# Design review: a nanobody against a Clostridiales DUF1273 protein

The target was the DUF1273 domain-containing protein from Clostridiales bacterium.

Target sequence: MNLCNITPPEQTCCFTGHRRIQPSQVEELNKRLSSIIDTLYKEGVRHFRCGGALGFDSLAALAVIRSKREHSDIRLILILPCIDQTHGWSRADERIYERIRESADEVVYTATEYSRQNMLLRDRALVDGCGICVAYMNSASGGTGYTVRYAVRSGLRVLNLGKSAIPIFTTA

Starting nanobody, numbered sequentially along the chain: EVQLVESGGGLVQAGGSLRLFCAASGFTVSSYAMAWLRQAPGKRREWVALILTDGYKLYADSVKDRFTISRDNAKNTVSLQMNSLKPEDTAIYFCARGRLLLPDLWGQGTQVTVSS

Modelled complex:
Amino acid sequence: MNLCNITPPEQTCCFTGHRRIQPSQVEELNKRLSSIIDTLYKEGVRHFRCGGALGFDSLAALAVIRSKREHSDIRLILILPCIDQTHGWSRADERIYERIRESADEVVYTATEYSRQNMLLRDRALVDGCGICVAYMNSASGGTGYTVRYAVRSGLRVLNLGKSAIPIFTTA
Amino acid sequence: EVQLVESGGGLVQAGGSLRLFCAASGFTVSSYAMAWLRQAPGKRREWVALILTDGYKLYADSVKDRFTISRDNAKNTVSLQMNSLKPEDTAIYFCARGRLLLPDLWGQGTQVTVSS
């Protein structure tokens, strides 16, 4: 069963953010992610989607995994761009990725091979059907900026944990 | 009846401090994410501070380290301590209740004016 297609948007949150996170910010981001997930859980969110990339995606997925220990009805859904996403990654990064995949309740591949177009398809699939987006965006340009703008245009509630370059709530 | 009422605004000199209060009725503030937002003349409304249900606090970059959001569960209030005020902080300040990280209830606001 594809959890993405049957879950009400108000119960589904996606994460998007930069692939590079300053080491000095990791501890604070982990605390923010835990508090946000707890708040969303108390308000009925159960399904959390992550894209499987390095950086914020990994921090978010690991935070969801930690929260599953306290709330057995939390579901982690991975929306991945291709089967061989980790090509060229370090062994340490691959091990973290595999741990995340092993802990996920559903893994969805949006394509078979890497391409720029397939990354954009993953970004849209990550957002489609969600009601909430939690972002880590310090610049409006790039892939994270694209995904956040798509989320805003699609009517999602957006909270940015990074520097705000654009409004992080629905536009009027 | 569910409502939020802000108070504590006024005129203050740059570098000064003010404390805003938000009294909630009809619901328990600790059951929701609570926020302060502000709107300067001719500007869009912007968020200022957020306190989550577990007490974790988030701030806009422009006010970080100067403003502190707090919750008093016994009085059912939320407050905003504003230190080192700047003329750019001049705005109407609104208290808001959050649902799924968006305001779904807010008050009429309280004016804060920071003179040079």

Every verdict on binding, like every structure, came from a computed prediction of the interface rather than from a measurement.

## 1. L52N

L52N, in CDR2, made a poorer predicted binder than the starting design, which remained the incumbent. L52 had rested against S35 and I36 on a target helix, whereas the asparagine variant could not be placed reliably on the target. A polar amide was probably a poor substitute for leucine beside the hydrophobic I36.

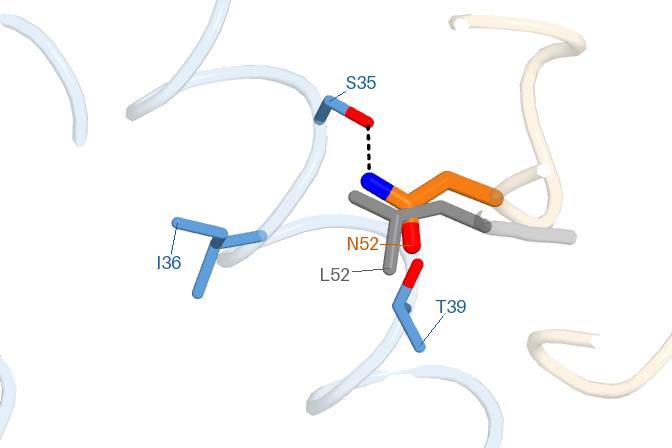
L52N beside target S35, I36 and T39, with the old side chain in gray, the new one in orange and target residues in blue. Only one of the repeated predictions is pictured each time, with dashes for its possible hydrogen bonds; only those that persist from model to model count as bonds in the text.

## 2. R99H

With R99H in CDR3, the design was about as good a predicted binder as the incumbent, and the mutation was not kept. R99 had placed its positive charge near target R157. Histidine removed that pairing but only grazed target E43 and R157, so any relief from repulsion apparently counted for little.

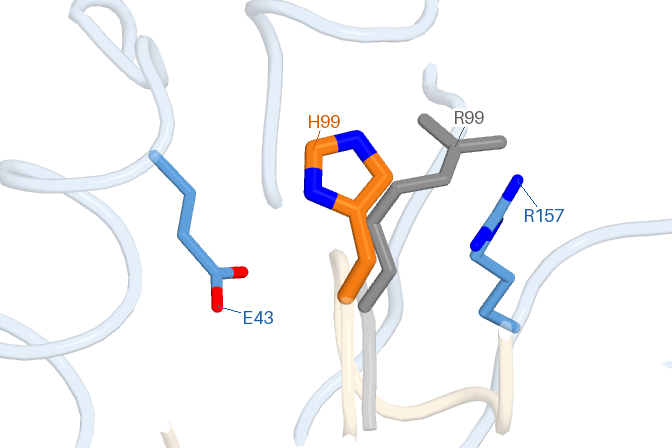
R99H with target E43 and R157.

## 3. L101A

The CDR3 mutation L101A gave a far poorer predicted binder and was dropped. L101 had lain against target L40 and L159, a hydrophobic patch formed by a helix and a strand. With alanine, no dependable complex emerged, suggesting that a methyl group was too short to anchor the loop there.

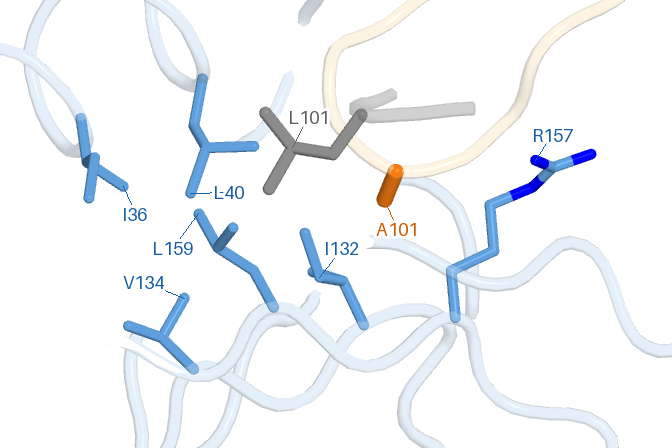
L101A among target I36, L40, I132, V134, R157 and L159.

## 4. L102W

L102W produced a better predicted binder and became the incumbent. The leucine at this CDR3 position had contacted target R157 and F169. Tryptophan kept both and reached target T171, while binder R99 gained a backbone hydrogen bond to R157. The broad indole ring probably suited these neighbours, since it can lie against both arginine and aromatic side chains.

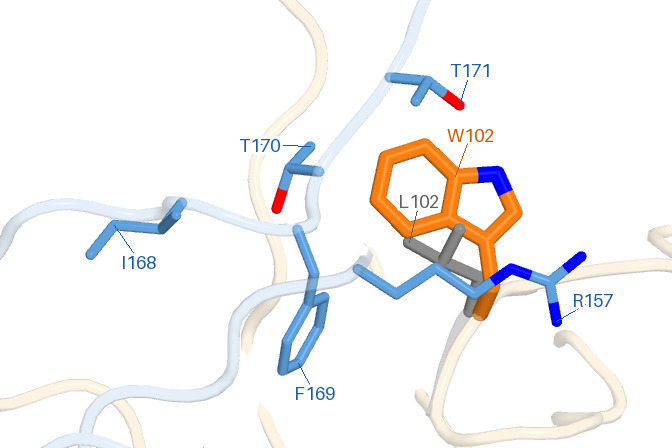
L102W with target R157 and the stretch from I168 to T171.

## 5. T53I

Adding T53I in CDR2 made a better predicted binder, so T53I/L102W took over as the incumbent. Threonine had formed a hydrogen bond with target T39. Isoleucine bonded to T39 through its backbone and also settled against target T39 and K42, while binder L101 gained contact with target I132. The likely benefit was nonpolar contact with the threonine methyl and the lysine's carbon chain, achieved with a hydrogen bond still in place.

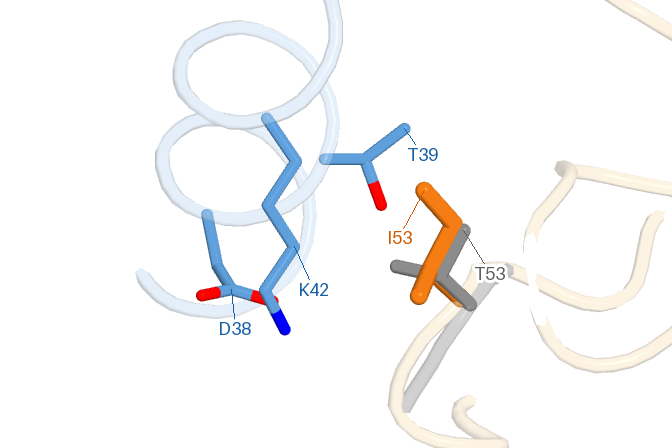
T53I beside target D38, T39 and K42.

## 6. D54N

The design carrying D54N was neither a better nor a poorer predicted binder, and the incumbent stood. D54, in CDR2, had touched and hydrogen-bonded to target S35 while sitting near the like charge of target D38. Asparagine preserved both S35 interactions without the charge, and binder W102 picked up target A172. The proximity of the two acids therefore seemed to cost little.

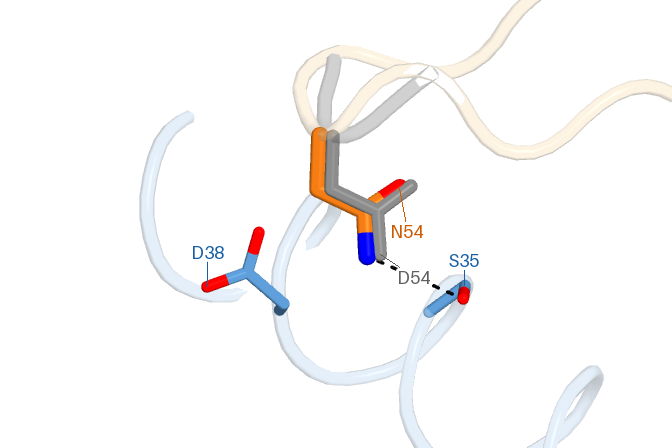
D54N with target S35 and D38.

## 7. L100V

A far poorer predicted binder resulted from L100V in CDR3, which was discarded. L100 had contacted target E10, I132 and R157, with a backbone hydrogen bond to target E43. Valine retained only that bond. Binder L101 also lost target I132, and binder W102 lost target T171. Although still hydrophobic, the shorter, β-branched side chain apparently lacked the reach and may have shifted its neighbours.

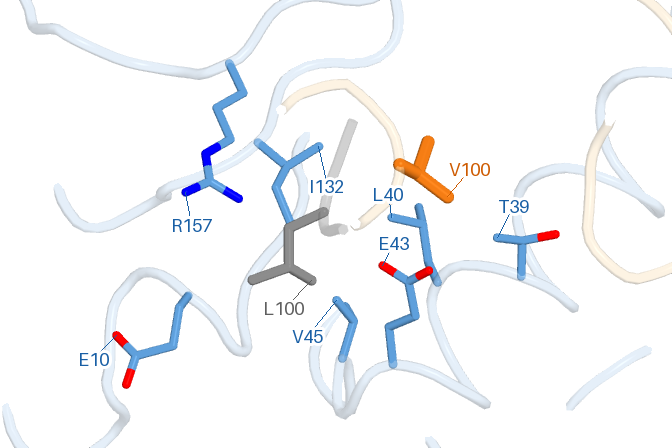
L100V amid target residues including E10, E43, I132 and R157.

## 8. D54H

D54H left the design a far poorer predicted binder than the incumbent and was not retained. Histidine exchanged the interactions with target S35 for a hydrogen bond to target D38. Binder I53 lost its backbone bond to target T39 and its contact with K42, and binder Y56 lost target K31, although binder L100 gained target E43. The ring probably pulled CDR2 out of register with the helix, at a cost the new bond could not repay.

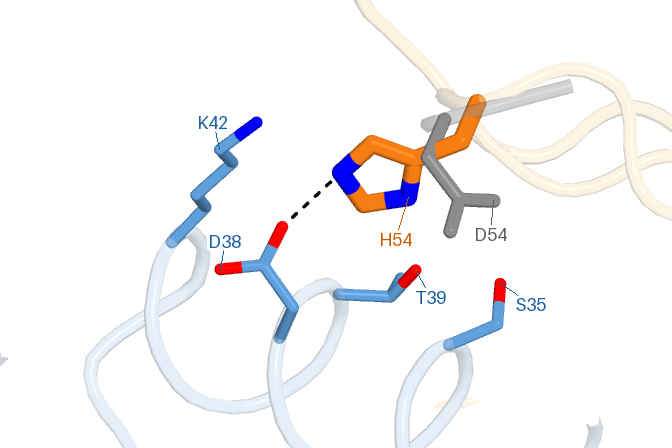
D54H beside target S35, D38, T39 and K42.

## 9. L50D

With L50D in CDR2, the nanobody was a far poorer predicted binder, and the incumbent was unchanged. L50 had made no consistent contact with the target, and the variant had no reliable bound arrangement, so contacts did not explain the result. One possibility was that aspartate put a charge where the binder needed hydrophobic support.

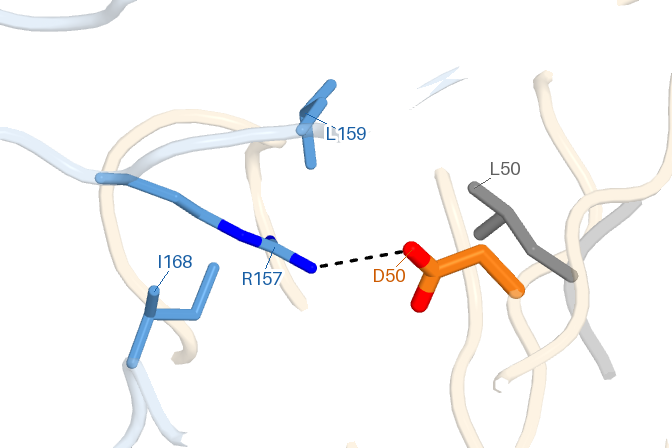
L50D with target R157, L159 and I168.

## 10. L50A

L50A also yielded a far poorer predicted binder and was set aside. Neither leucine nor alanine touched the target consistently, yet binder I53 lost its backbone hydrogen bond to target T39. Because alanine is neutral, charge alone could not account for both results at position 50. Leucine's bulk more likely helped hold CDR2 in shape.

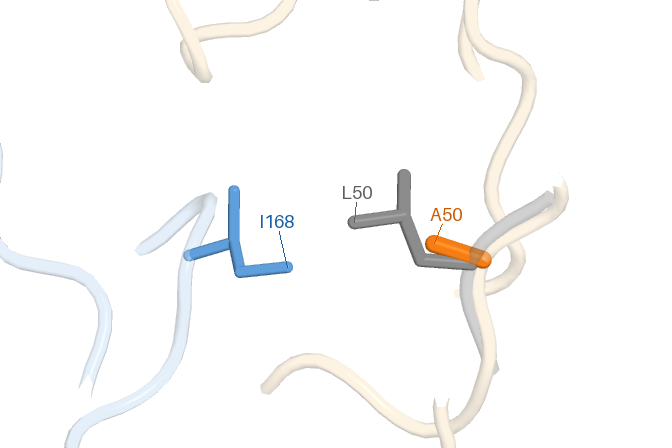
L50A with target I168.

## 11. P103S

The CDR3 mutation P103S made a far poorer predicted binder, so proline stayed. P103 had rested against target F169, while the serine variant could not be positioned with confidence. Serine lacks both proline's nonpolar ring and its restraint on the backbone, and either loss could have mattered.

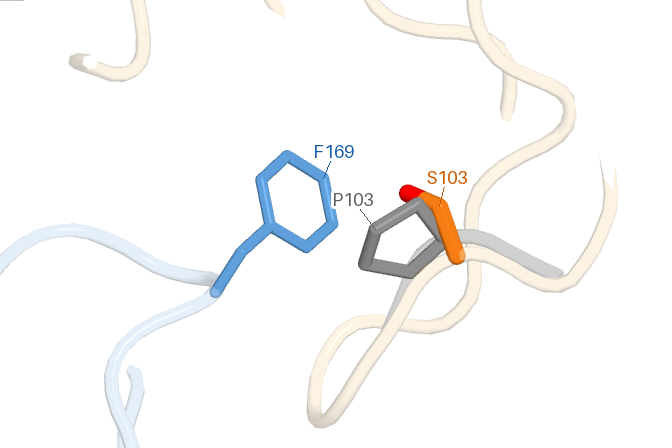
P103S, with the variant laid onto the earlier design's pose, beside target F169.

## 12. I53F

I53F gave a far poorer predicted binder than the incumbent and was not adopted. Phenylalanine still touched target K42 but lost isoleucine's packing and backbone hydrogen bond with target T39. Binder D54 also no longer sat near target D38. Together these changes suggested that the ring was too bulky for CDR2 to sit closely on the helix.

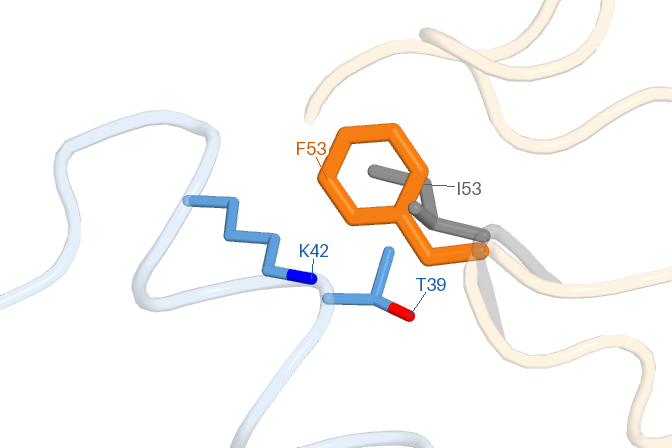
I53F with target T39 and K42.

## 13. P103Y

The P103Y design was a far poorer predicted binder, leaving the incumbent in place. Tyrosine kept the contact with target F169, but binder framework residue L37 lost its own. Target R157 lost its hydrogen bond with the backbone of binder R99 and its contact with binder L100. Both binder residues now touched target E43, and binder L101 met R157. Taken with P103S, this rearrangement implied that touching F169 was insufficient and that proline also set the shape of CDR3.

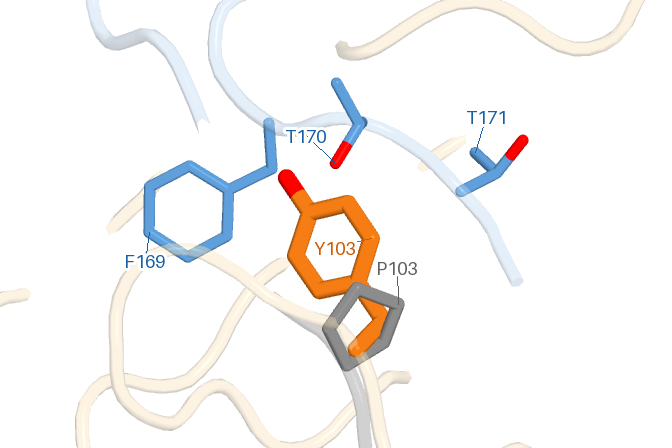
P103Y beside target F169, T170 and T171.

## 14. D54Y

Introducing D54Y made a far poorer predicted binder, and aspartate was retained. Tyrosine lay against target D38 and K42 instead of bonding to S35, and binder I53 lost its backbone bond to target T39. Both ring-bearing replacements had now broken the same two hydrogen bonds, whereas asparagine had preserved them. Position 54 appeared to need a small polar side chain.

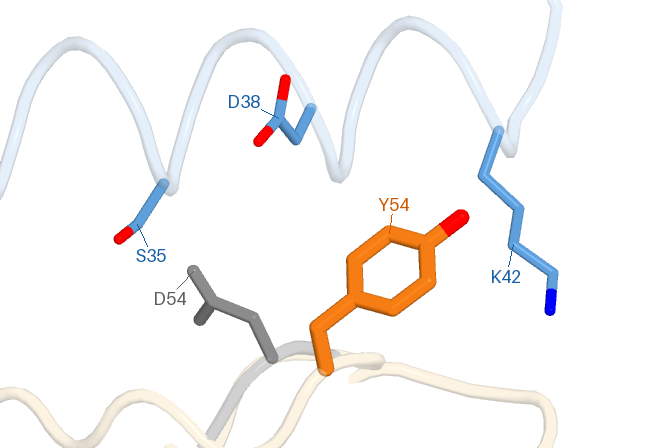
D54Y with target S35, D38 and K42.

## 15. G98V

G98V, in CDR3, gave a better predicted binder, making T53I/G98V/L102W the incumbent. Valine, like glycine, only brushed target E43, so its own contacts did not explain the gain. Elsewhere, binder L58 gained target L159 and A165, and binder D61 formed a hydrogen bond to the backbone of target S164, while binder L100 lost its packing against target I132 and R157. Valine may have stiffened the base of CDR3 and adjusted how the whole nanobody sat.

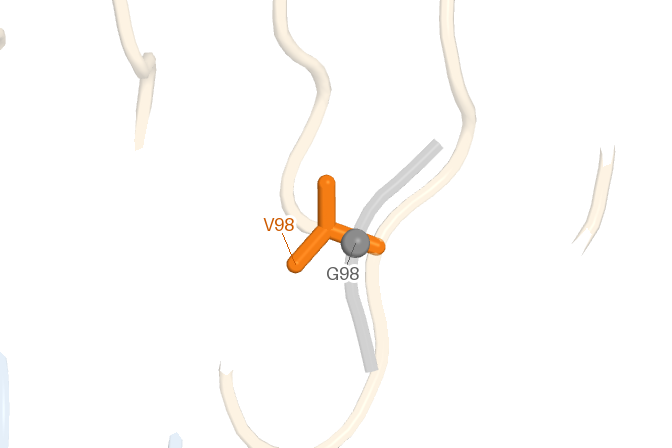
G98V, with no target residue near enough to be drawn.

## 16. I53F

Repeated on the incumbent that now carried V98, I53F made a poorer predicted binder and was not kept. This time the backbone hydrogen bond to target T39 survived, along with the contact with target K42. However, both position 53 and binder L52 lost their packing against T39. The surviving bond may have explained the milder penalty than in design 12, but in both backgrounds the ring seemed to fit T39 less well than isoleucine.

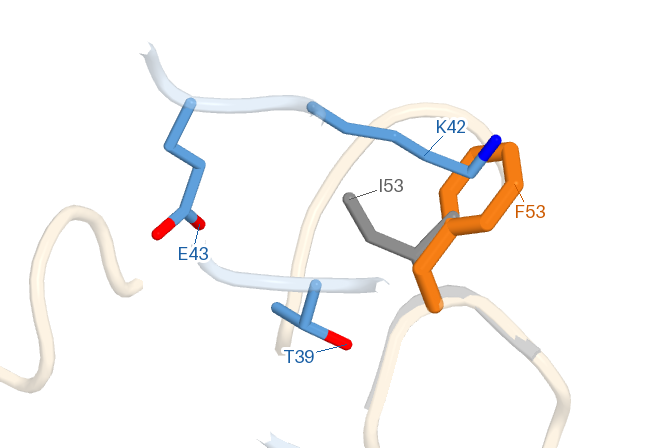
I53F beside target T39, K42 and E43.

## The final design and what the predictions favored

The best design was T53I/G98V/L102W, from design 15. It was a far better predicted binder than the starting nanobody, and its interface was modelled with confidence.

Final sequence: EVQLVESGGGLVQAGGSLRLFCAASGFTVSSYAMAWLRQAPGKRREWVALILIDGYKLYADSVKDRFTISRDNAKNTVSLQMNSLKPEDTAIYFCARVRLLWPDLWGQGTQVTVSS

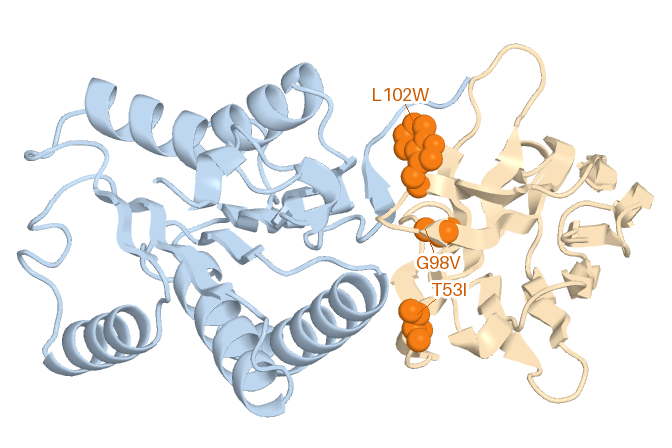
The whole final complex, with the target in pale blue, the binder in pale orange and the side chains changed by T53I/G98V/L102W as orange spheres.

Along the target helix bearing S35 and T39, the predictions favored a closely fitted CDR2. That meant leucine at 52 against target S35, I36 and T39, isoleucine at 53 against T39 and K42, and aspartate or asparagine at 54 to bond with S35. Leucine at 50, which touched target P167 in the final complex, had mattered even without a steady contact.

In CDR3, they favored valine over glycine at 98, followed closely by a run of hydrophobic residues. In the final complex, binder L100 lay against target E10 and E43, L101 against target I132, R157 and L159, W102 against R157, and P103 against target F169. Hydrogen bonds from binder R99 and L100 tied the loop to target E43 and R157, although histidine had been tolerated at 99 in the starting design. Binder W47, Y56, L58 and D61 extended the interface but were never varied.

The changes to avoid, by these predictions, were rings at 53 or 54, a polar amide at 52, shorter side chains at 50, 100 or 101, and replacement of P103. Removing a like-charge pairing at 54 or 99 brought no predicted gain, so close fit and loop shape appeared to matter more than relieving those charges.